# Substitutions in a minibinder against ribonuclease VapC

The target was ribonuclease VapC from Methylobacterium.

Target sequence: MIVVDTSAFVAILAEEPEATIFSELLSLAGRRVMSAGTYLECAIVAAGRFGGGVDLDRWLERRSIEVLPVDHALARRAADAFARYGKGRHPAALNFGDCFAYALATALDAPLLFKGEDFARTDVARAGP

Starting binder sequence: MKIVRGTAKDVEKMVEFGKELIKKGLVKEENMKIRKDKKHYALLVLKFDEKYREEIKEDFKKLKKEINVSFFLDENAAIAVIKLD

Here is the predicted structure of the unmutated complex.
């Protein structure tokens, strides 16, 4: 199982150097999931950065990425993540969106697929090298 | 994501490592894929029965002592990757 962060979505869409590695990691996973909080962040980024040229639901469906709800328990876990790793509290400097990805990954005991330094400074398991 | 930079020699050894796993019966030939992006990355992509995971993990640890390679190991899959200049 892999939990997908917005940074991985962006890396694939923008054809960043990591796009091939991330695509292979997604295809090899038994399950691929993201929180509905991450979905919203992806939708905002797709509209703003990629000019609405991305049908997000179709993009997720083609890759068999499930969107999971943010219930009260997950929101509480995300709040605890911010208290521990949040911007202004910890060098990881997790923002609002990051906390949903972190919370889902740790709740499922599953690796997170991400690019960048922020999650690397937390205790979340990394999907990929 | 930090992926170790390696040489063409390291890529050859990574490919031979994959072939050795097949020879040992740990990975079926149809479950090994090699992807080479001449500008960015060389990848060894493996699928395997999870009962072989720990042996494959130990073999990867030995490979990391010999060449510059990054790898990710899941229950029944692995990706090894080398960044190219």
């Amino acid at each position: 199982m892999i939990v997908v962060d917005t940074s991985a979505f962006v890396a694939i869409l923008a054809e960043e150097p990591e796009a091939t590695i991330f695509s292979e990691l997604l295809s090899l996973a038994g399950r691929r999931v993201m929180s509905a909080g991450t979905y919203l962040e992806c939708a905002i980024v797709a509209a703003g950065r990629f000019g609405g040229g991305v049908d997000l639901d179709r993009w997720l469906e083609r890759r068999s990425i499930e969107v999971l709800p943010v219930d009260h328990a997950l929101a509480r876990r995300a709040a605890d993540a911010f208290a521990r790793y949040g911007k202004g509290r910890h060098p990881a400097a997790l923002n609002f969106g990051d906390c949903f990805a972190y919370a889902l990954a740790t709740a499922l005991d599953a690796p997170l697929l991400f690019k960048g330094e922020d999650f690397a400074r937390t205790d979340v398991a990394r999907a990929g090298p | 994501m930090k992926i170790v930079r390696g040489t063409a020699k390291d890529v050859e050894k990574m490919v031979e490592f994959g072939k050795e796993l097949i020879k040992k019966g740990l990975v079926k030939e149809e479950n090994m894929k090699i992807r080479k992006d001449k500008k960015h990355y060389a990848l060894l992509v493996l699928k395997f029965d999870e009962k072989y995971r720990e042996e494959i993990k130990e073999d990867f640890k030995k490979l990391k002592k010999e060449i510059n390679v990054s790898f990710f190991l899941d229950e029944n899959a692995a990706i090894a990757v080398i960044k190219l200049d």

All structures and binding outcomes here were predicted by computer, and none was measured.

1. The mutant with M to I at position 1 and F to L at position 72 was predicted to engage the target less strongly than the running best, then the starting design. The binder's M1 had touched target I21, F22 and P129, and its F72, on the third strand, had covered target L25, G128 and P129. The mutant could not be placed reliably, and the effects of the two substitutions could not be separated.

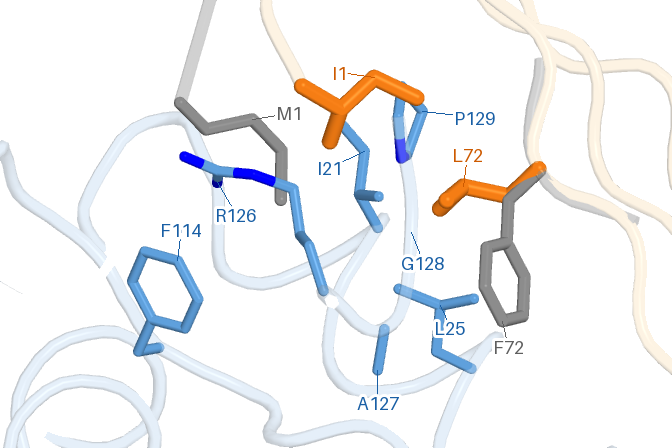
M to I at position 1 and F to L at position 72, laid onto the earlier pose near target I21, L25 and P129, with old side chains gray, new ones orange and target residues blue. Throughout, dashed lines are the polar contacts of just the one model drawn; the text follows the consensus of the predictions, so the two can differ.

2. According to the prediction, F to Y at position 72 made the binder far better at holding the target. Tyrosine kept the phenylalanine's contacts and also reached target A127, while binder I3 settled against target P129. The slightly longer aromatic side chain probably covered the target's C-terminal loop more fully. This became the running best.

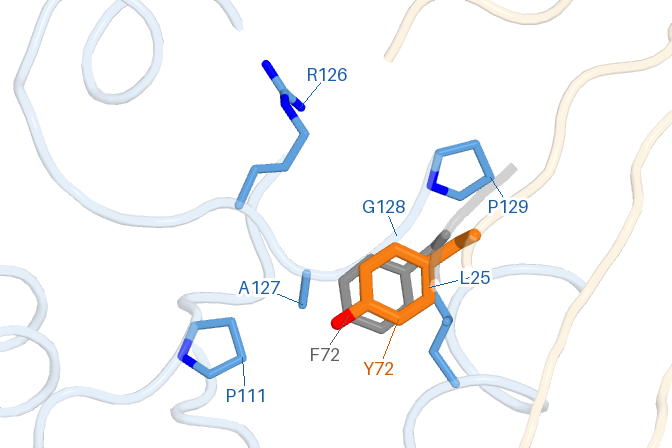
F to Y at position 72, with target L25, A127, G128 and P129.

3. Against the running best, V to R at position 45 was predicted to leave a far poorer binder. The valine, on the second strand, had rested against target E24 and L28. Arginine kept L28 and formed a salt bridge with E24, but binder K33 lost its own bridge to E24, binder R35 no longer lay against that residue, and binder Y41 left target P17. The long, charged side chain apparently disrupted more than it added.

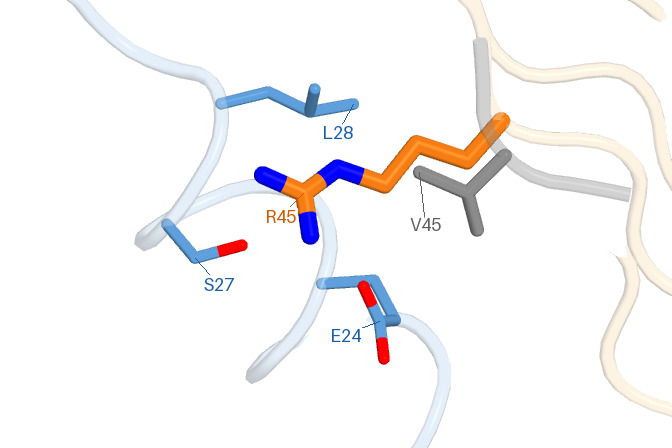
V to R at position 45, with target E24, S27 and L28.

4. L to K at position 43 with A to L at position 77 gave a much worse binder in the model. Binder L43, on the second strand, had lain against target I21 and E24, and binder A77, on the fourth, against target L28. No dependable pose emerged. A charge beside I21 or extra bulk beside L28 could each have been responsible.

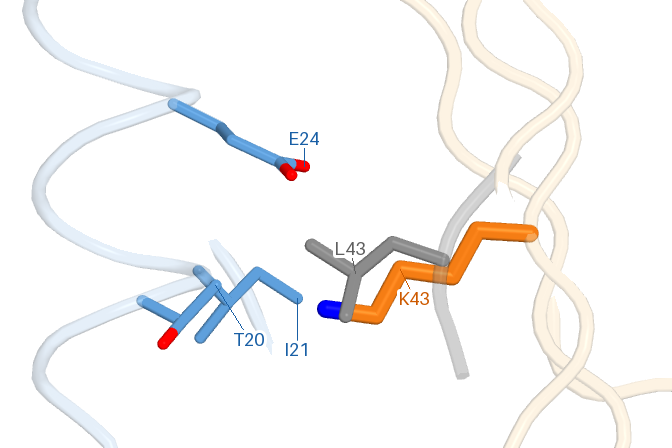
L to K at position 43, with target T20, I21 and E24.

5. When R to L at position 35 with Y to W at position 72 was set against the running best, predicted binding was about the same. Leucine, on the first strand, gave up the salt bridge to target E24 but touched both E24 and T20. Tryptophan exchanged target A127 for L28, and binder V81 met target P129 as binder M1 and I3 left it. Gains and losses may have balanced, and neither substitution was kept.

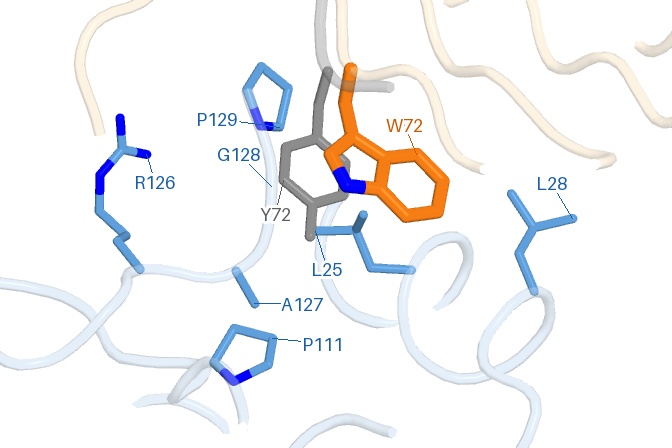
Y to W at position 72, with target L25, L28, G128 and P129.

6. Applied to the running best, Y to M at position 72 disfavored binding in the prediction. Methionine still touched target G128 and P129 but lost L25 and A127. A slim, flexible chain seemed unable to span the target's helix and terminal loop as the ring had.

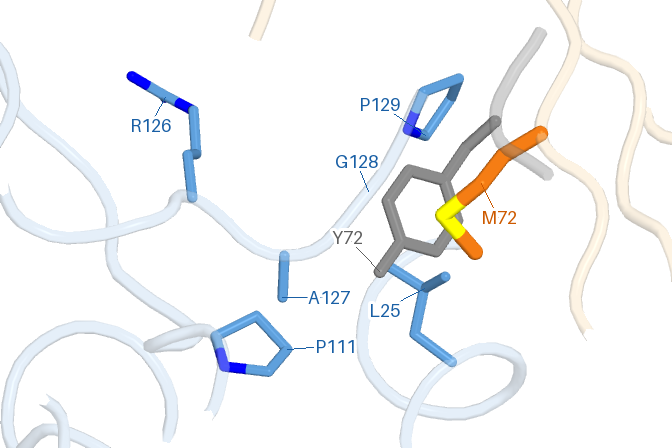
Y to M at position 72, with target L25, A127, G128 and P129.

7. The mutant with V to K at position 81 was predicted to engage the target far less strongly than the running best. The valine, on the fourth strand, had made a nonpolar contact with target I21, and no trustworthy pose was found with lysine. Burying a charge against isoleucine would be costly, which may explain the result.

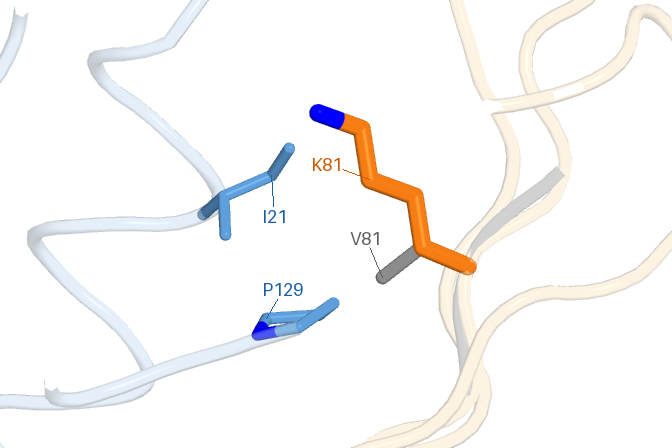
V to K at position 81, laid onto the earlier pose beside target I21 and P129.

8. According to the prediction, K to H at position 33 made the binder about as good at holding the target as before. On the first strand, a hydrogen bond to target E24 replaced the salt bridge, and binder I3 slipped off target P129. A polar partner for E24 seemed sufficient here, though the running best kept its lysine.

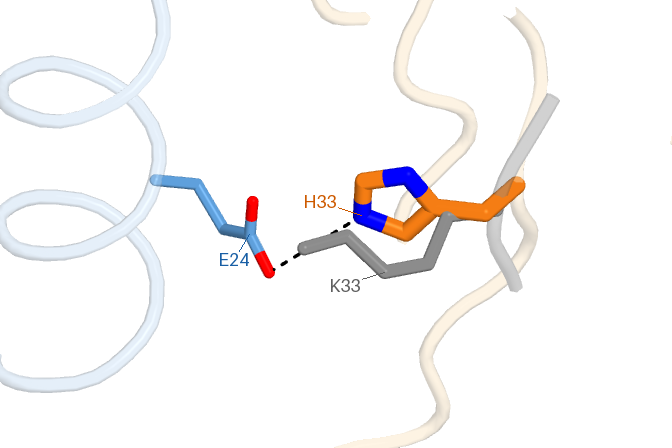
K to H at position 33, with target E24.

9. Against the running best, R to L at position 35 was predicted to leave binding essentially unchanged. Leucine stayed against target E24 without the salt bridge. That bridge therefore looked dispensable, perhaps because binder K33 still paired with the same glutamate. The arginine was retained.

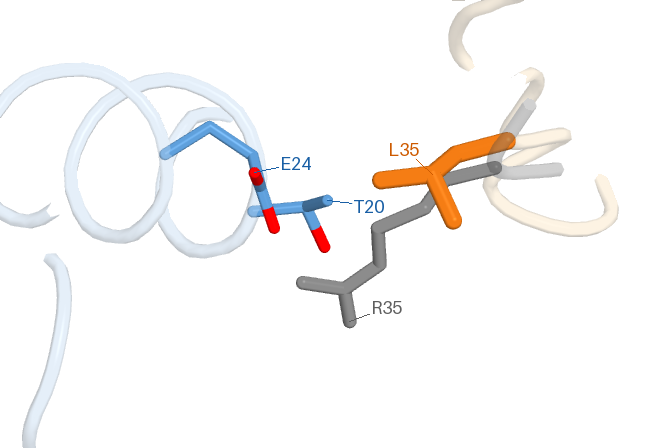
R to L at position 35, with target T20 and E24.

10. D to N at position 37 with Y to W at position 41 produced a far worse predicted binder. Binder D37, on the first strand, had only grazed target P17 and T20, whereas binder Y41, on the second, had sat against target P17 and I21. The mutant's placement was too uncertain to interpret. The larger ring may have fitted poorly, but it was not tested alone.

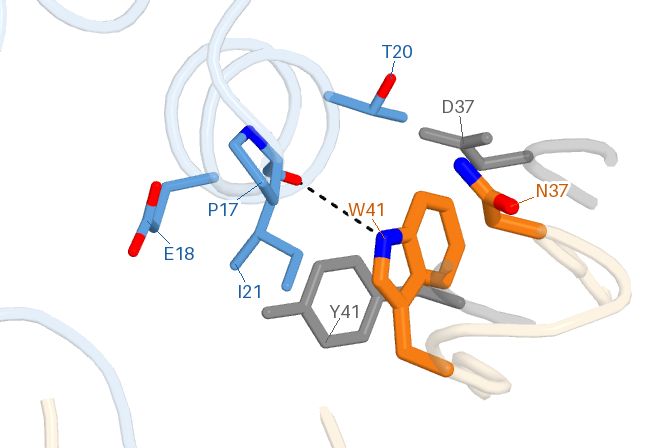
Y to W at position 41 and D to N at position 37, with target P17, E18, T20 and I21.

11. The mutant with S to G at position 70 and Y to W at position 72 was compared with the running best, and its computed binding was inferior. Position 70 only brushed target P129, before and after. Tryptophan again traded target A127 for L28, and binder I3 lost target P129. Glycine may have loosened the third strand, but the contacts did not settle the cause.

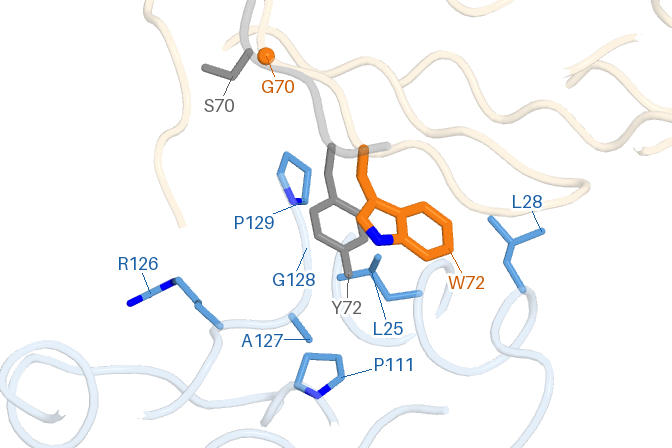
Y to W at position 72 and S to G at position 70, with target L25, L28, G128 and P129.

12. Applied to the running best, Y to F at position 41 with Y to M at position 72 was predicted to disfavor binding. Phenylalanine preserved the contacts with target P17 and I21. Methionine again lost target L25 and A127, and binder I3 left target P129. Since methionine alone had also weakened predicted binding, it was the likelier cause.

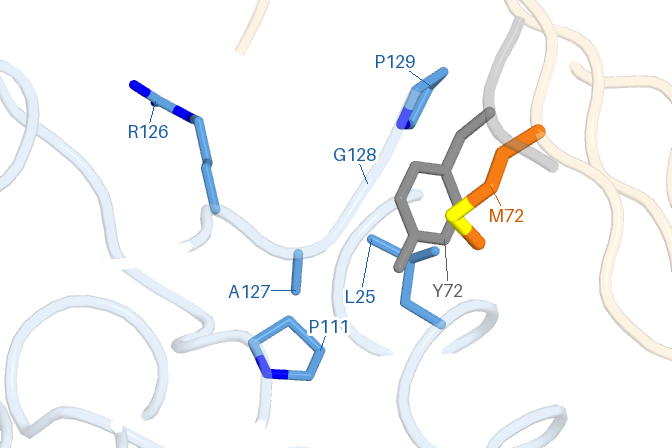
Y to M at position 72, with target L25, A127, G128 and P129.

13. The mutant with K to R at position 47 engaged the target about as strongly as the running best in the model. Arginine, on the second strand, kept the contact with target L28 and added a hydrogen bond to the backbone of target S27. That bond brought no clear benefit by itself, and the mutant was set aside.

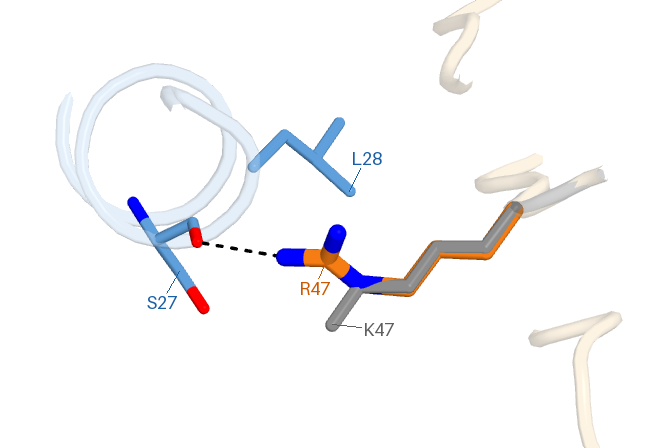
K to R at position 47, with target S27 and L28.

14. According to the prediction, Y to W at position 41 with V to K at position 45 made the binder far worse at holding the target. The original residues had covered target P17 and I21, and E24 and L28, respectively, and the mutant had no reliable pose. Each substitution echoed an earlier setback, the tryptophan in mutant 10 and the long cation in mutant 3, so either or both could have contributed.

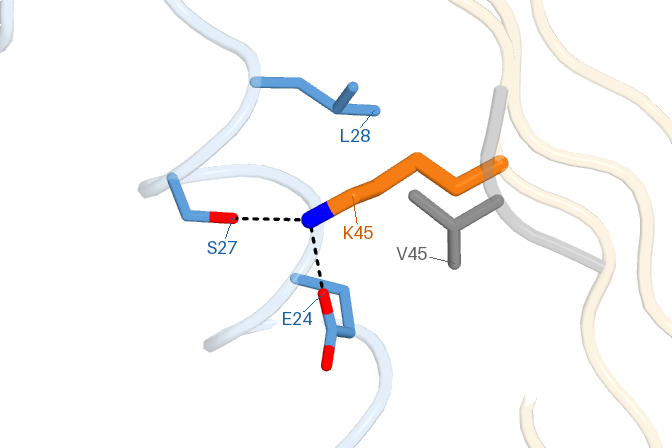
V to K at position 45, with target E24, S27 and L28.

15. Against the running best, K to R at position 47 with Y to W at position 72 was predicted to leave a better binder. Arginine again bonded to the backbone of target S27 and touched L28. Tryptophan this time kept all the tyrosine's partners, including target A127, although binder M1 left target P129. Arginine alone had been neutral, and tryptophan had brought no gain in other pairings, so the benefit may have depended on the combination. Both were carried forward.

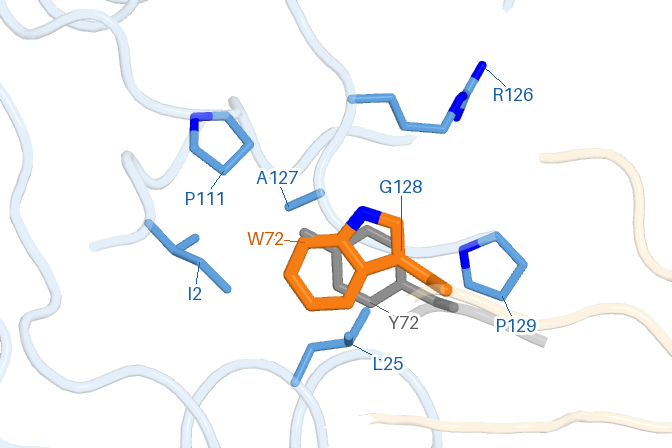
Y to W at position 72, with target L25, A127, G128 and P129.

16. K to H at position 39 with I to L at position 79 yielded a better binder in the prediction. The lysine, in a binder loop, had made no lasting contact, whereas histidine hydrogen-bonded to the backbone of target E15 and lay against E16 and P17. Leucine, on the fourth strand, kept target L25 but lost P129. Elsewhere, binder K38 formed a salt bridge with target E15, binder I3 reached target I21, binder H40 left target P17, and binder W72 exchanged target A127 for L28. The new hold on the E15 loop was a plausible cause, but neither substitution was isolated. This became the running best.

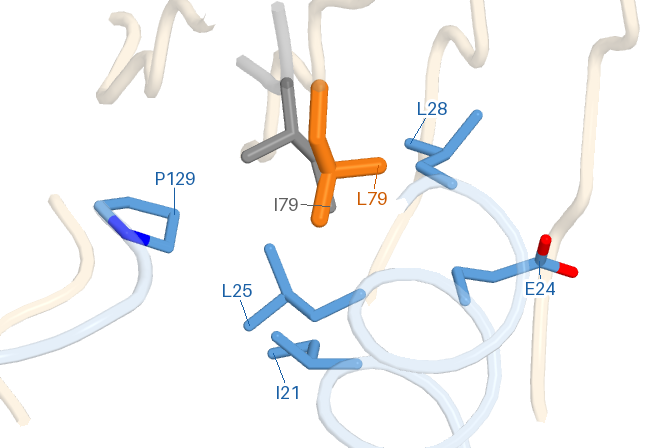
I to L at position 79, with target I21, E24, L25, L28 and P129.

17. With N to K at position 76, predicted binding was practically indistinguishable from that of the running best. Neither side chain at this loop position made steady contact with the target, which probably explained the indifference. The asparagine stayed.

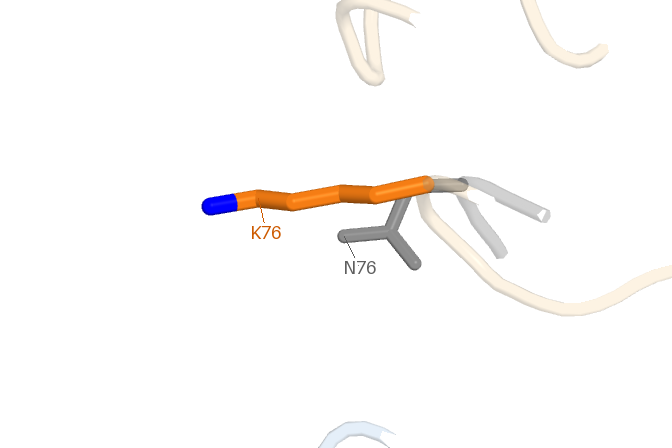
N to K at position 76, with no target residue close enough to be drawn.

The best design overall was mutant 16, which carried H39, R47, W72 and L79. It had a confidently modelled interface and was predicted to bind far better than the starting design.

Final binder sequence: MKIVRGTAKDVEKMVEFGKELIKKGLVKEENMKIRKDKHHYALLVLRFDEKYREEIKEDFKKLKKEINVSFWLDENAALAVIKLD

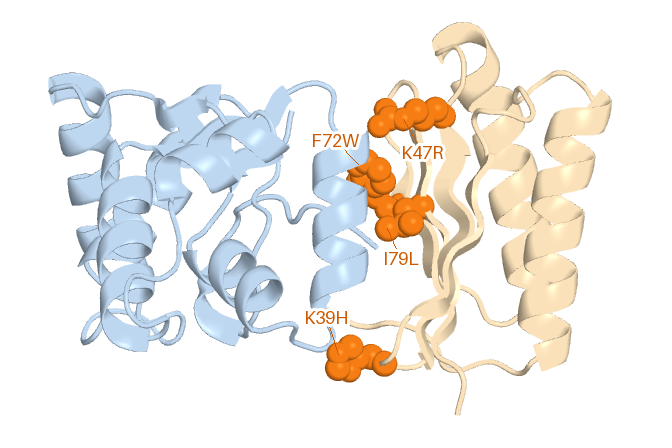
The final complex, with the target pale blue, the binder pale orange and the side chains that differ from the start as orange spheres.

The predictions favored a largely nonpolar sheet laid across target I21, L25 and L28. Binder position 72 did best with a large aromatic, tyrosine or, alongside R47, tryptophan, spanning target L25 and the G128–P129 tail. Binder L43, V45, A77, L79 and V81 supplied the aliphatic surface, and Y41 covered target P17 and I21.

Polar contacts were favored around that core. Binder K33 and R35 paired with target E24, though either could be replaced singly, by histidine and leucine respectively. Binder R47 reached the backbone of target S27, and binder K38 and H39 held the target's E15 loop.

The predictions argued against long positive side chains at binder positions 45 and 81, and against methionine at 72. Lysine at 43, leucine at 77, tryptophan at 41 and glycine at 70 also warranted caution, although each appeared only alongside another substitution.